Mutating a minibinder against a Streptomyces SH3b domain-containing protein

The target, an SH3b domain-containing protein from Streptomyces: MLKPGSVLPTSARGRTTALLRRLATVAGTAVLTAAALLAAPGTAQADGHGIDHYGVWATGVNVRDGGEFCQLYPGPFYCDRIVATVSAPKVVWVYCQQEGGLTVGGNPYWVWVMTENGTRGWMASYYIKNQTNWIDGVPNCRG

The starting binder, 63 residues long: QTLEDVMVRDYQRNRPAFRRFARRRPPLLRLLDLIADIDDPETLKRHFRAFLEERRRKIGDGA

This is the structural model for those sequences.
Amino acid sequence: MLKPGSVLPTSARGRTTALLRRLATVAGTAVLTAAALLAAPGTAQADGHGIDHYGVWATGVNVRDGGEFCQLYPGPFYCDRIVATVSAPKVVWVYCQQEGGLTVGGNPYWVWVMTENGTRGWMASYYIKNQTNWIDGVPNCRG
Amino acid sequence: QTLEDVMVRDYQRNRPAFRRFARRRPPLLRLLDLIADIDDPETLKRHFRAFLEERRRKIGDGA
């Protein structure tokens, strides 16, 4: 239940059919079942369902605030007040997302959220249950 | 862009606002006192980088 970078099958074994065509000319029909068709990794698919509730997958996820510079570039350095913590299986309402001041688990984004008891703040997007770093349909906080 | 780049930019754009922000953040306020007469962006960047490295050791939190 993690939010890794997606690993995706790329279907489409390149076809090196030139060799096969020449073999067919030779008359012994050697159909090479060519094209090692390893499941190609797929392309990362955007994941998300807009401004909505999302689960968190970790325990003790900090929800932070810190005033005007915290709002400009969220992260633990500008947003030095922990105003709540959230743990699975609780959810947060996600209003918007943007790049922040610390990459967490390979995810550079931070989300402006509201907890179930109405506390608003910033948390690392890494802890949102969503397959992709950017949450599809959630607006950029910067417009 | 690095966080120290962002902090140098934010500081240079409005030093009074940045100092107000630092008023209740003693480690940051001490940094601002140390760099008060520095205008060179690369020198400022080195100071902010050192500050952030110290803070990362002390904060130890990515969540």
């Amino acid at each position: 239940m993690l939010k890794p970078g997606s690993v995706l099958p790329t279907s489409a074994r390149g076809r090196t059919t030139a060799l096969l065509r020449r073999l067919a000319t030779v008359a012994g029909t050697a159909v090479l079942t060519a094209a090692a068709l390893l499941a190609a990794p797929g392309t990362a698919q955007a994941d998300g369902h807009g401004i909505d509730h999302y689960g968190v997958w970790a325990t003790g996820v900090n929800v932070r605030d810190g005033g005007e510079f915290c709002q400009l570039y969220p992260g633990p350095f500008y947003c030095d007040r922990i105003v709540a913590t959230v743990s699975a299986p609780k959810v947060v309402w996600v209003y918007c997302q943007q790049e922040g001041g610390l990459t967490v688990g390979g995810n550079p984004y931070w989300v402006w959220v509201m907890t179930e008891n109405g506390t608003r703040g910033w948390m690392a997007s890494y802890y949102i249950k969503n397959q992709t770093n950017w949450i599809d349909g959630v607006p950029n906080c910067r417009g | 862009q690095t966080l120290e780049d962002v902090m140098v930019r934010d500081y240079q754009r409005n030093r009074p606002a940045f100092r107000r922000f630092a008023r209740r953040r003693p480690p940051l306020l001490r940094l601002l006192d140390l760099i008060a007469d520095i205008d060179d962006p690369e020198t400022l960047k080195r100071h902010f980088r050192a500050f952030l490295e110290e803070r990362r050791r002390k904060i130890g939190d990515g969540a």

The site lies mostly on target loops and displays the aromatic residues F69, Y73, F77 and Y78, along with acidic D80. The binder meets it with helices 1, 2 and 4 and the loop after helix 2. All structures and binding outcomes here come from computation, not measurement. Each design is compared with the working design, the best so far.

1. Q: Binder Q1, at the chain's tip, only grazes target Y73. What does Q1→M do?
A: Predicted binding is sharply reduced, and the binder can no longer be placed reliably. So light a contact does not explain the loss. The starting binder remains the working design.

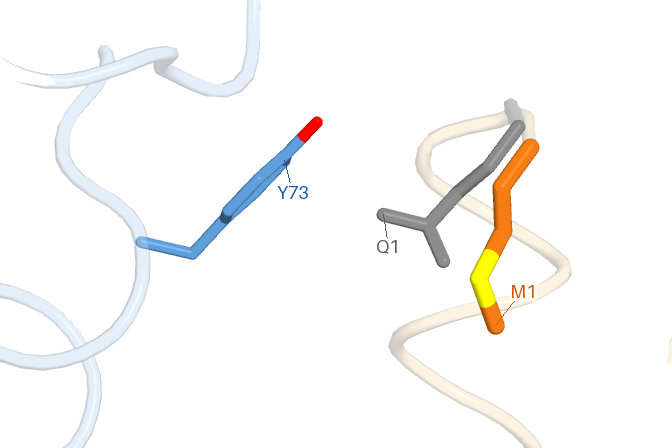
Q1→M overlaid on the earlier pose near target Y73, with the old side chain gray, the new one orange and target residues blue. Each close-up shows one of several predicted models, with close polar atoms joined by dashes; the text counts only contacts that most of the models share.

2. Q: Binder D5 in helix 1 has no lasting target contact, while R55 in helix 4 lies against target F77. How does D5→E/R55→K fare?
A: It scores far below the working design, with no dependable pose. Both charges are preserved, which suggests that side-chain shape matters, but this pair cannot tell us where.

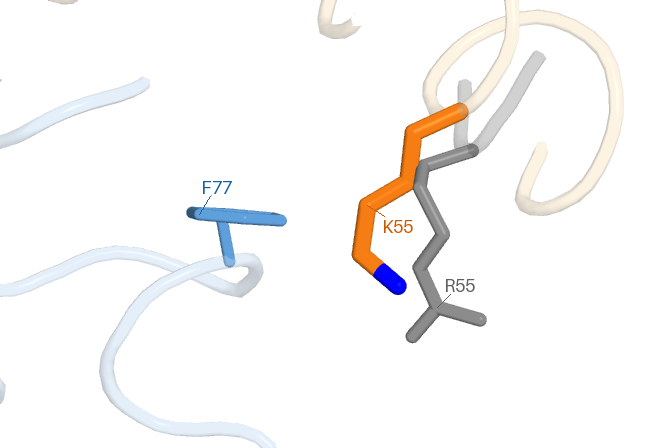
R55→K beside target F77.

3. Q: Binder loop residue R24 makes no steady contact, unlike R55 on target F77. What about R24→G/R55→K?
A: This is a much poorer predicted binder, of uncertain placement. Glycine may loosen the loop, though suspicion also falls on the lysine shared with design 2.

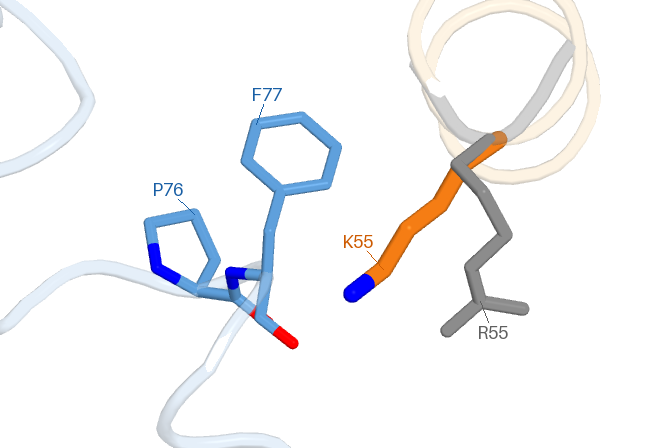
R55→K overlaid on the earlier pose, with target P76 and F77.

4. Q: Binder L3 in helix 1 touches target Y73, F77 and G101. What follows from L3→I?
A: The modelled interaction gets much stronger, and this becomes the working design. I3 keeps Y73 and G101 but leaves F77, while binder I59 gains contact with target P76. Isoleucine branches nearer the backbone, which may let helix 4 settle more closely against the target loop.

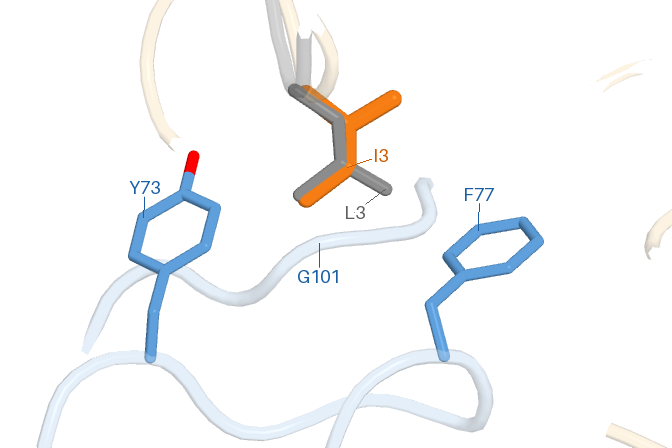
L3→I among target Y73, F77 and G101.

5. Q: Binder R55 still rests on target F77. What happens with R55→K alone?
A: The design is predicted to bind far worse, and no reliable pose emerges. Positive charge is apparently not enough: arginine's flat guanidinium group may suit an aromatic ring better than lysine's amine does. This could also account for designs 2 and 3.

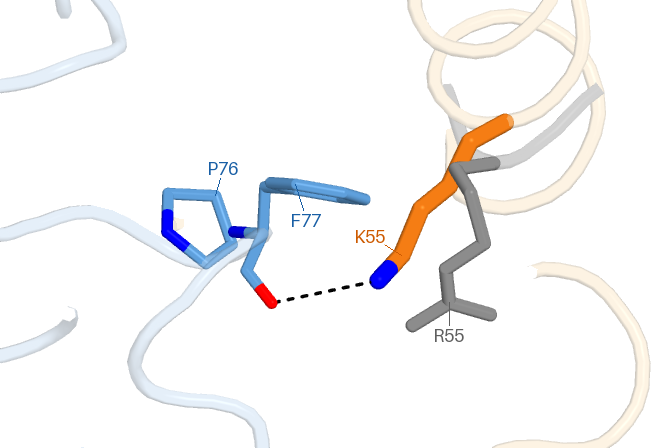
R55→K beside target P76 and F77.

6. Q: Binder V6 in helix 1 meets target Y73, and R56 in helix 4 meets target F77. Where does V6→Y/R56→I land?
A: It scores far below the working design, without a settled pose. Tyrosine may crowd Y73, and isoleucine may fall short of F77; the pair does not separate these effects.

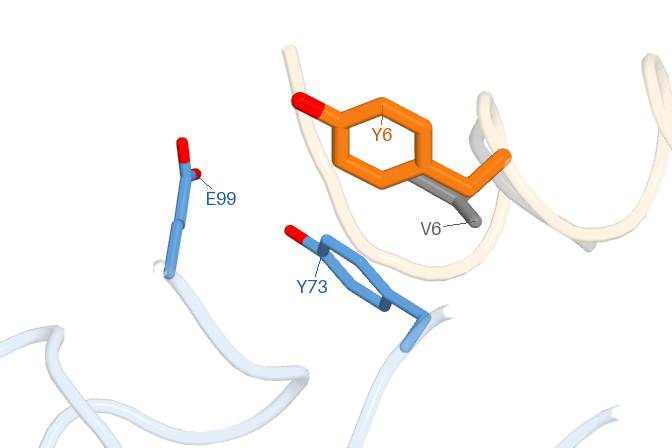
V6→Y overlaid on the earlier pose, with target Y73 and E99.

7. Q: Binder M7 in helix 1 leans on target Y78, as R55 does on target F77. What comes of M7→S/R55→P?
A: Predicted binding is greatly reduced, leaving the placement unclear. Serine offers little nonpolar surface and proline tends to break helices, so either could be responsible.

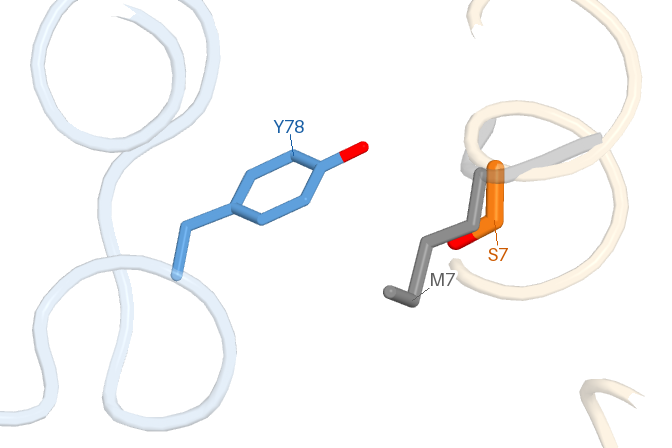
M7→S overlaid on the earlier pose, with target Y78.

8. Q: Binder Q1 now brushes target Y73 and E99, while F18 in helix 2 sits against target F69 and Y78. How does Q1→K/F18→W compare?
A: The modelled interaction gets much weaker, with no trustworthy pose. Tryptophan may be too large for this aromatic cluster, but design 1 shows that changing Q1 can be costly by itself.

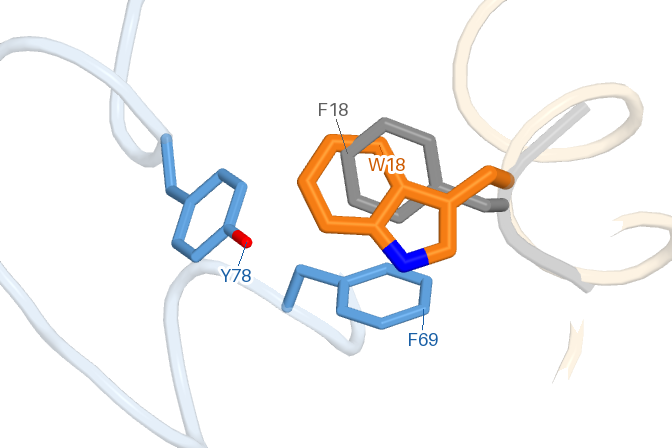
F18→W overlaid on the earlier pose, with target F69 and Y78.

9. Q: Binder P16 in helix 2 has no consistent target contact. What does P16→A do?
A: It gives a far poorer predicted binder that cannot be placed with confidence. Contacts offer no explanation; perhaps proline's restricted backbone helps position helix 2.

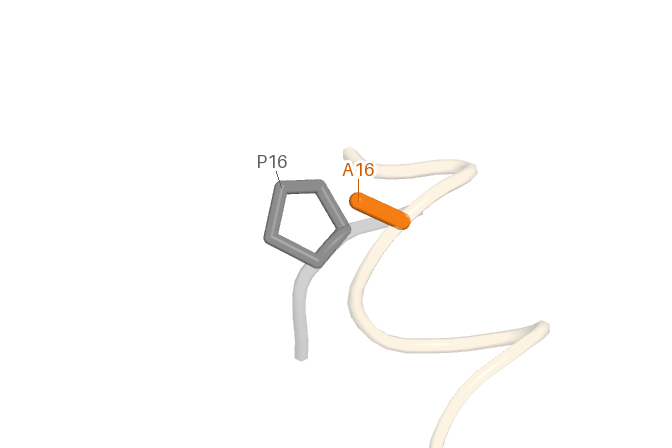
P16→A, with no target residue near enough to draw.

10. Q: Binder R56 lies against target F77. How does R56→I fare by itself?
A: Predicted binding is much reduced, and the pose is unresolved. A short, branched side chain probably cannot replace arginine's reach or its charge beside the ring. This mutation could explain design 6, leaving the effect of V6→Y unknown.

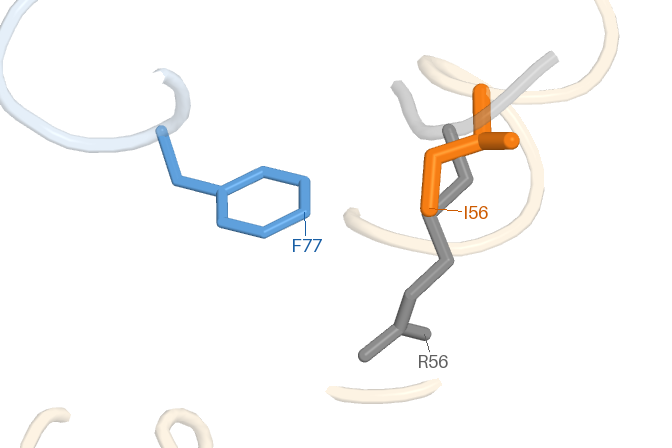
R56→I overlaid on the earlier pose, with target F77.

11. Q: Neither binder D5 in helix 1 nor L34 in helix 3 steadily touches the target. What about D5→E/L34→R?
A: It is predicted to bind better and becomes the working design, retaining I3. Neither new residue makes a lasting contact, so the interface does not explain the gain. Glutamate favors helices more than aspartate does, and arginine may suit a position near solvent, but neither mutation can be credited alone.

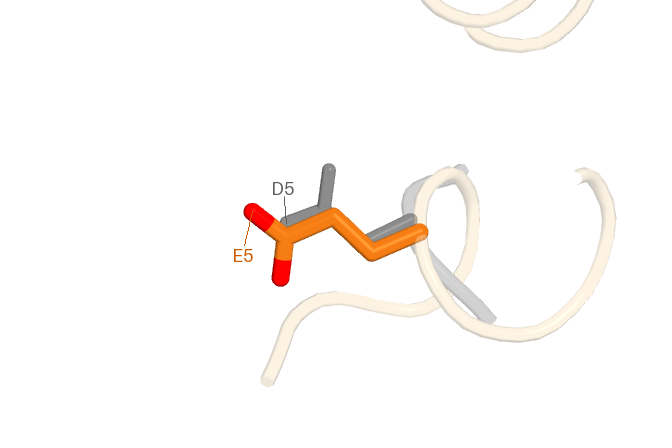
D5→E, with no target residue near enough to draw.

12. Q: Binder loop residue R25 hydrogen-bonds to the backbone of target G66 and lies against target D80, forming a salt bridge. What follows from R25→M?
A: The design scores far below the working design and lacks a dependable pose. Methionine is long and flexible but supplies neither a charge nor a side-chain hydrogen-bond donor, so a polar anchor is probably lost.

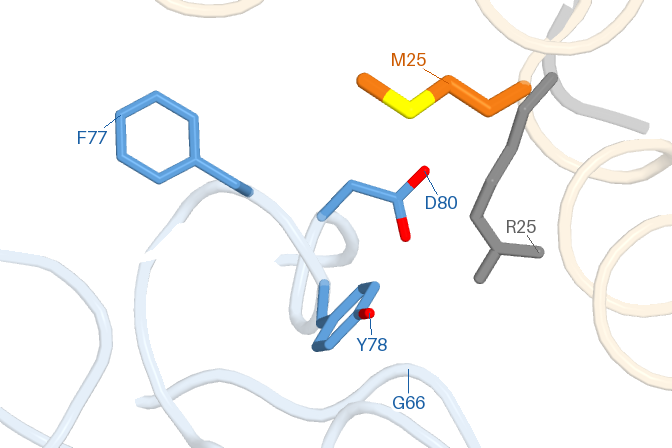
R25→M overlaid on the earlier pose, with target G66, F77, Y78 and D80.

13. Q: Binder F18 contacts target F69 and Y78, and R25 holds target G66 and D80. What is the effect of F18→V/R25→N?
A: The modelled interaction gets far weaker, with no clear placement. Valine lacks the ring and asparagine is short and neutral, so either contact patch, or both, may suffer.

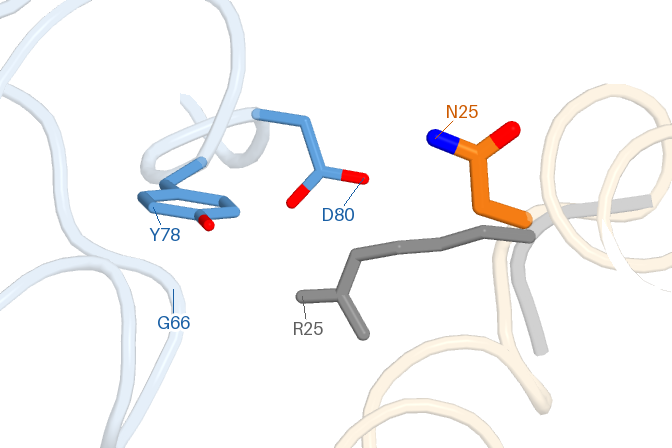
R25→N overlaid on the earlier pose, with target G66, Y78 and D80.

14. Q: Binder Q1 skims target Y73 and E99, while R25 engages target G66 and D80. How does Q1→L/R25→Y do?
A: It is predicted to bind much worse, and its pose is uncertain. Tyrosine, like methionine and asparagine, cannot form the salt bridge, a plausible cause, although Q1→L may contribute.

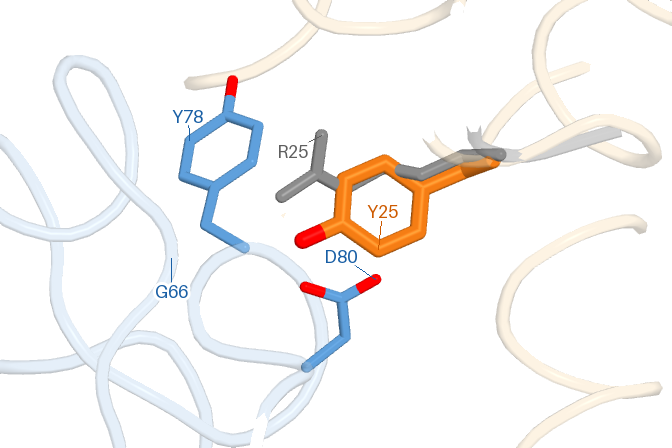
R25→Y overlaid on the earlier pose, with target G66, Y78 and D80.

15. Q: Binder M7 rests against target Y78. What happens with M7→L?
A: The result is a much poorer predicted binder with no reliable pose. Nonpolar character alone seems insufficient: methionine's longer, unbranched chain and sulfur may fit the ring in a way leucine cannot.

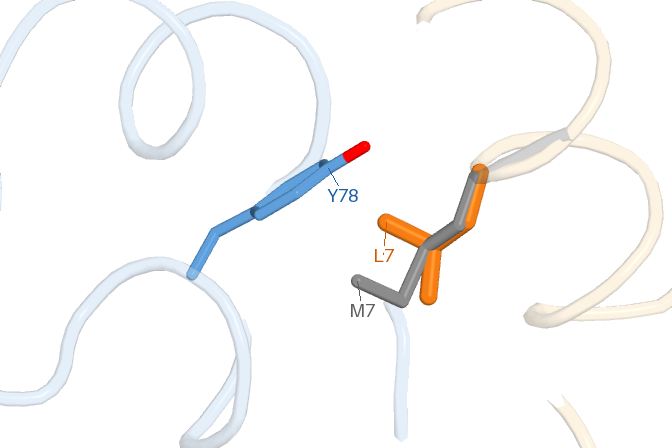
M7→L overlaid on the earlier pose, with target Y78.

16. Q: Binder L52 in helix 4 touches target F77. What does L52→Y bring?
A: Predicted binding is strongly reduced, and the placement is doubtful. A larger ring with a polar hydroxyl may not fit beside F77. The working design stays as it is.

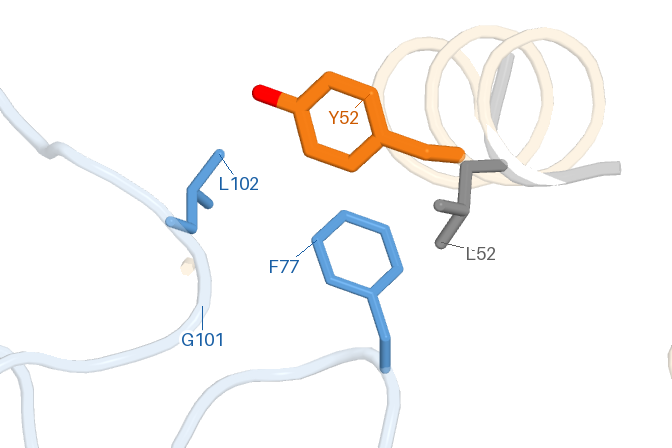
L52→Y with target F77, G101 and L102.

The best overall is design 11, which carries L3→I/D5→E/L34→R and is predicted to bind far better than the start: QTIEEVMVRDYQRNRPAFRRFARRRPPLLRLLDRIADIDDPETLKRHFRAFLEERRRKIGDGA

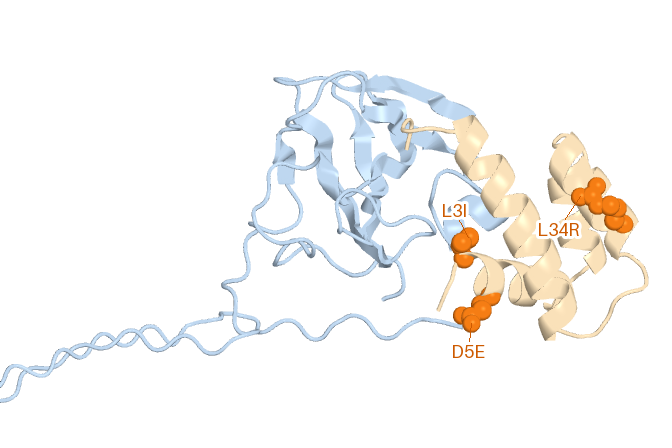
The final complex, with the target pale blue, the binder pale orange and side chains that differ from the start as orange spheres.

What does this target want from a binder? In the confidently modelled final interface, close packing against its aromatic residues dominates. The predictions favor binder I3 and V6, both branched and nonpolar, on target Y73, and flexible binder M7 on target Y78. The rings of binder F18 and F21 cover target F69 and Y78, and binder D10 hydrogen-bonds to that tyrosine. Binder L52, R55, R56 and I59 surround target F77, with arginine preferred over the replacements tried at 55 and 56.

Polar contacts complete the site. Binder R25 supplies a long, positive hydrogen-bond donor for target G66 and D80. In the binder's tail, G62 makes backbone hydrogen bonds to target N62 and R64, while A63 bonds to target R64 and touches target W110.

The predictions also favor keeping binder Q1 and P16 and carrying E5 and R34 together, despite little or no target contact. They argue against removing the charge at 25, enlarging 52 to tyrosine, and assuming that conservative mutations such as R55→K or M7→L are harmless.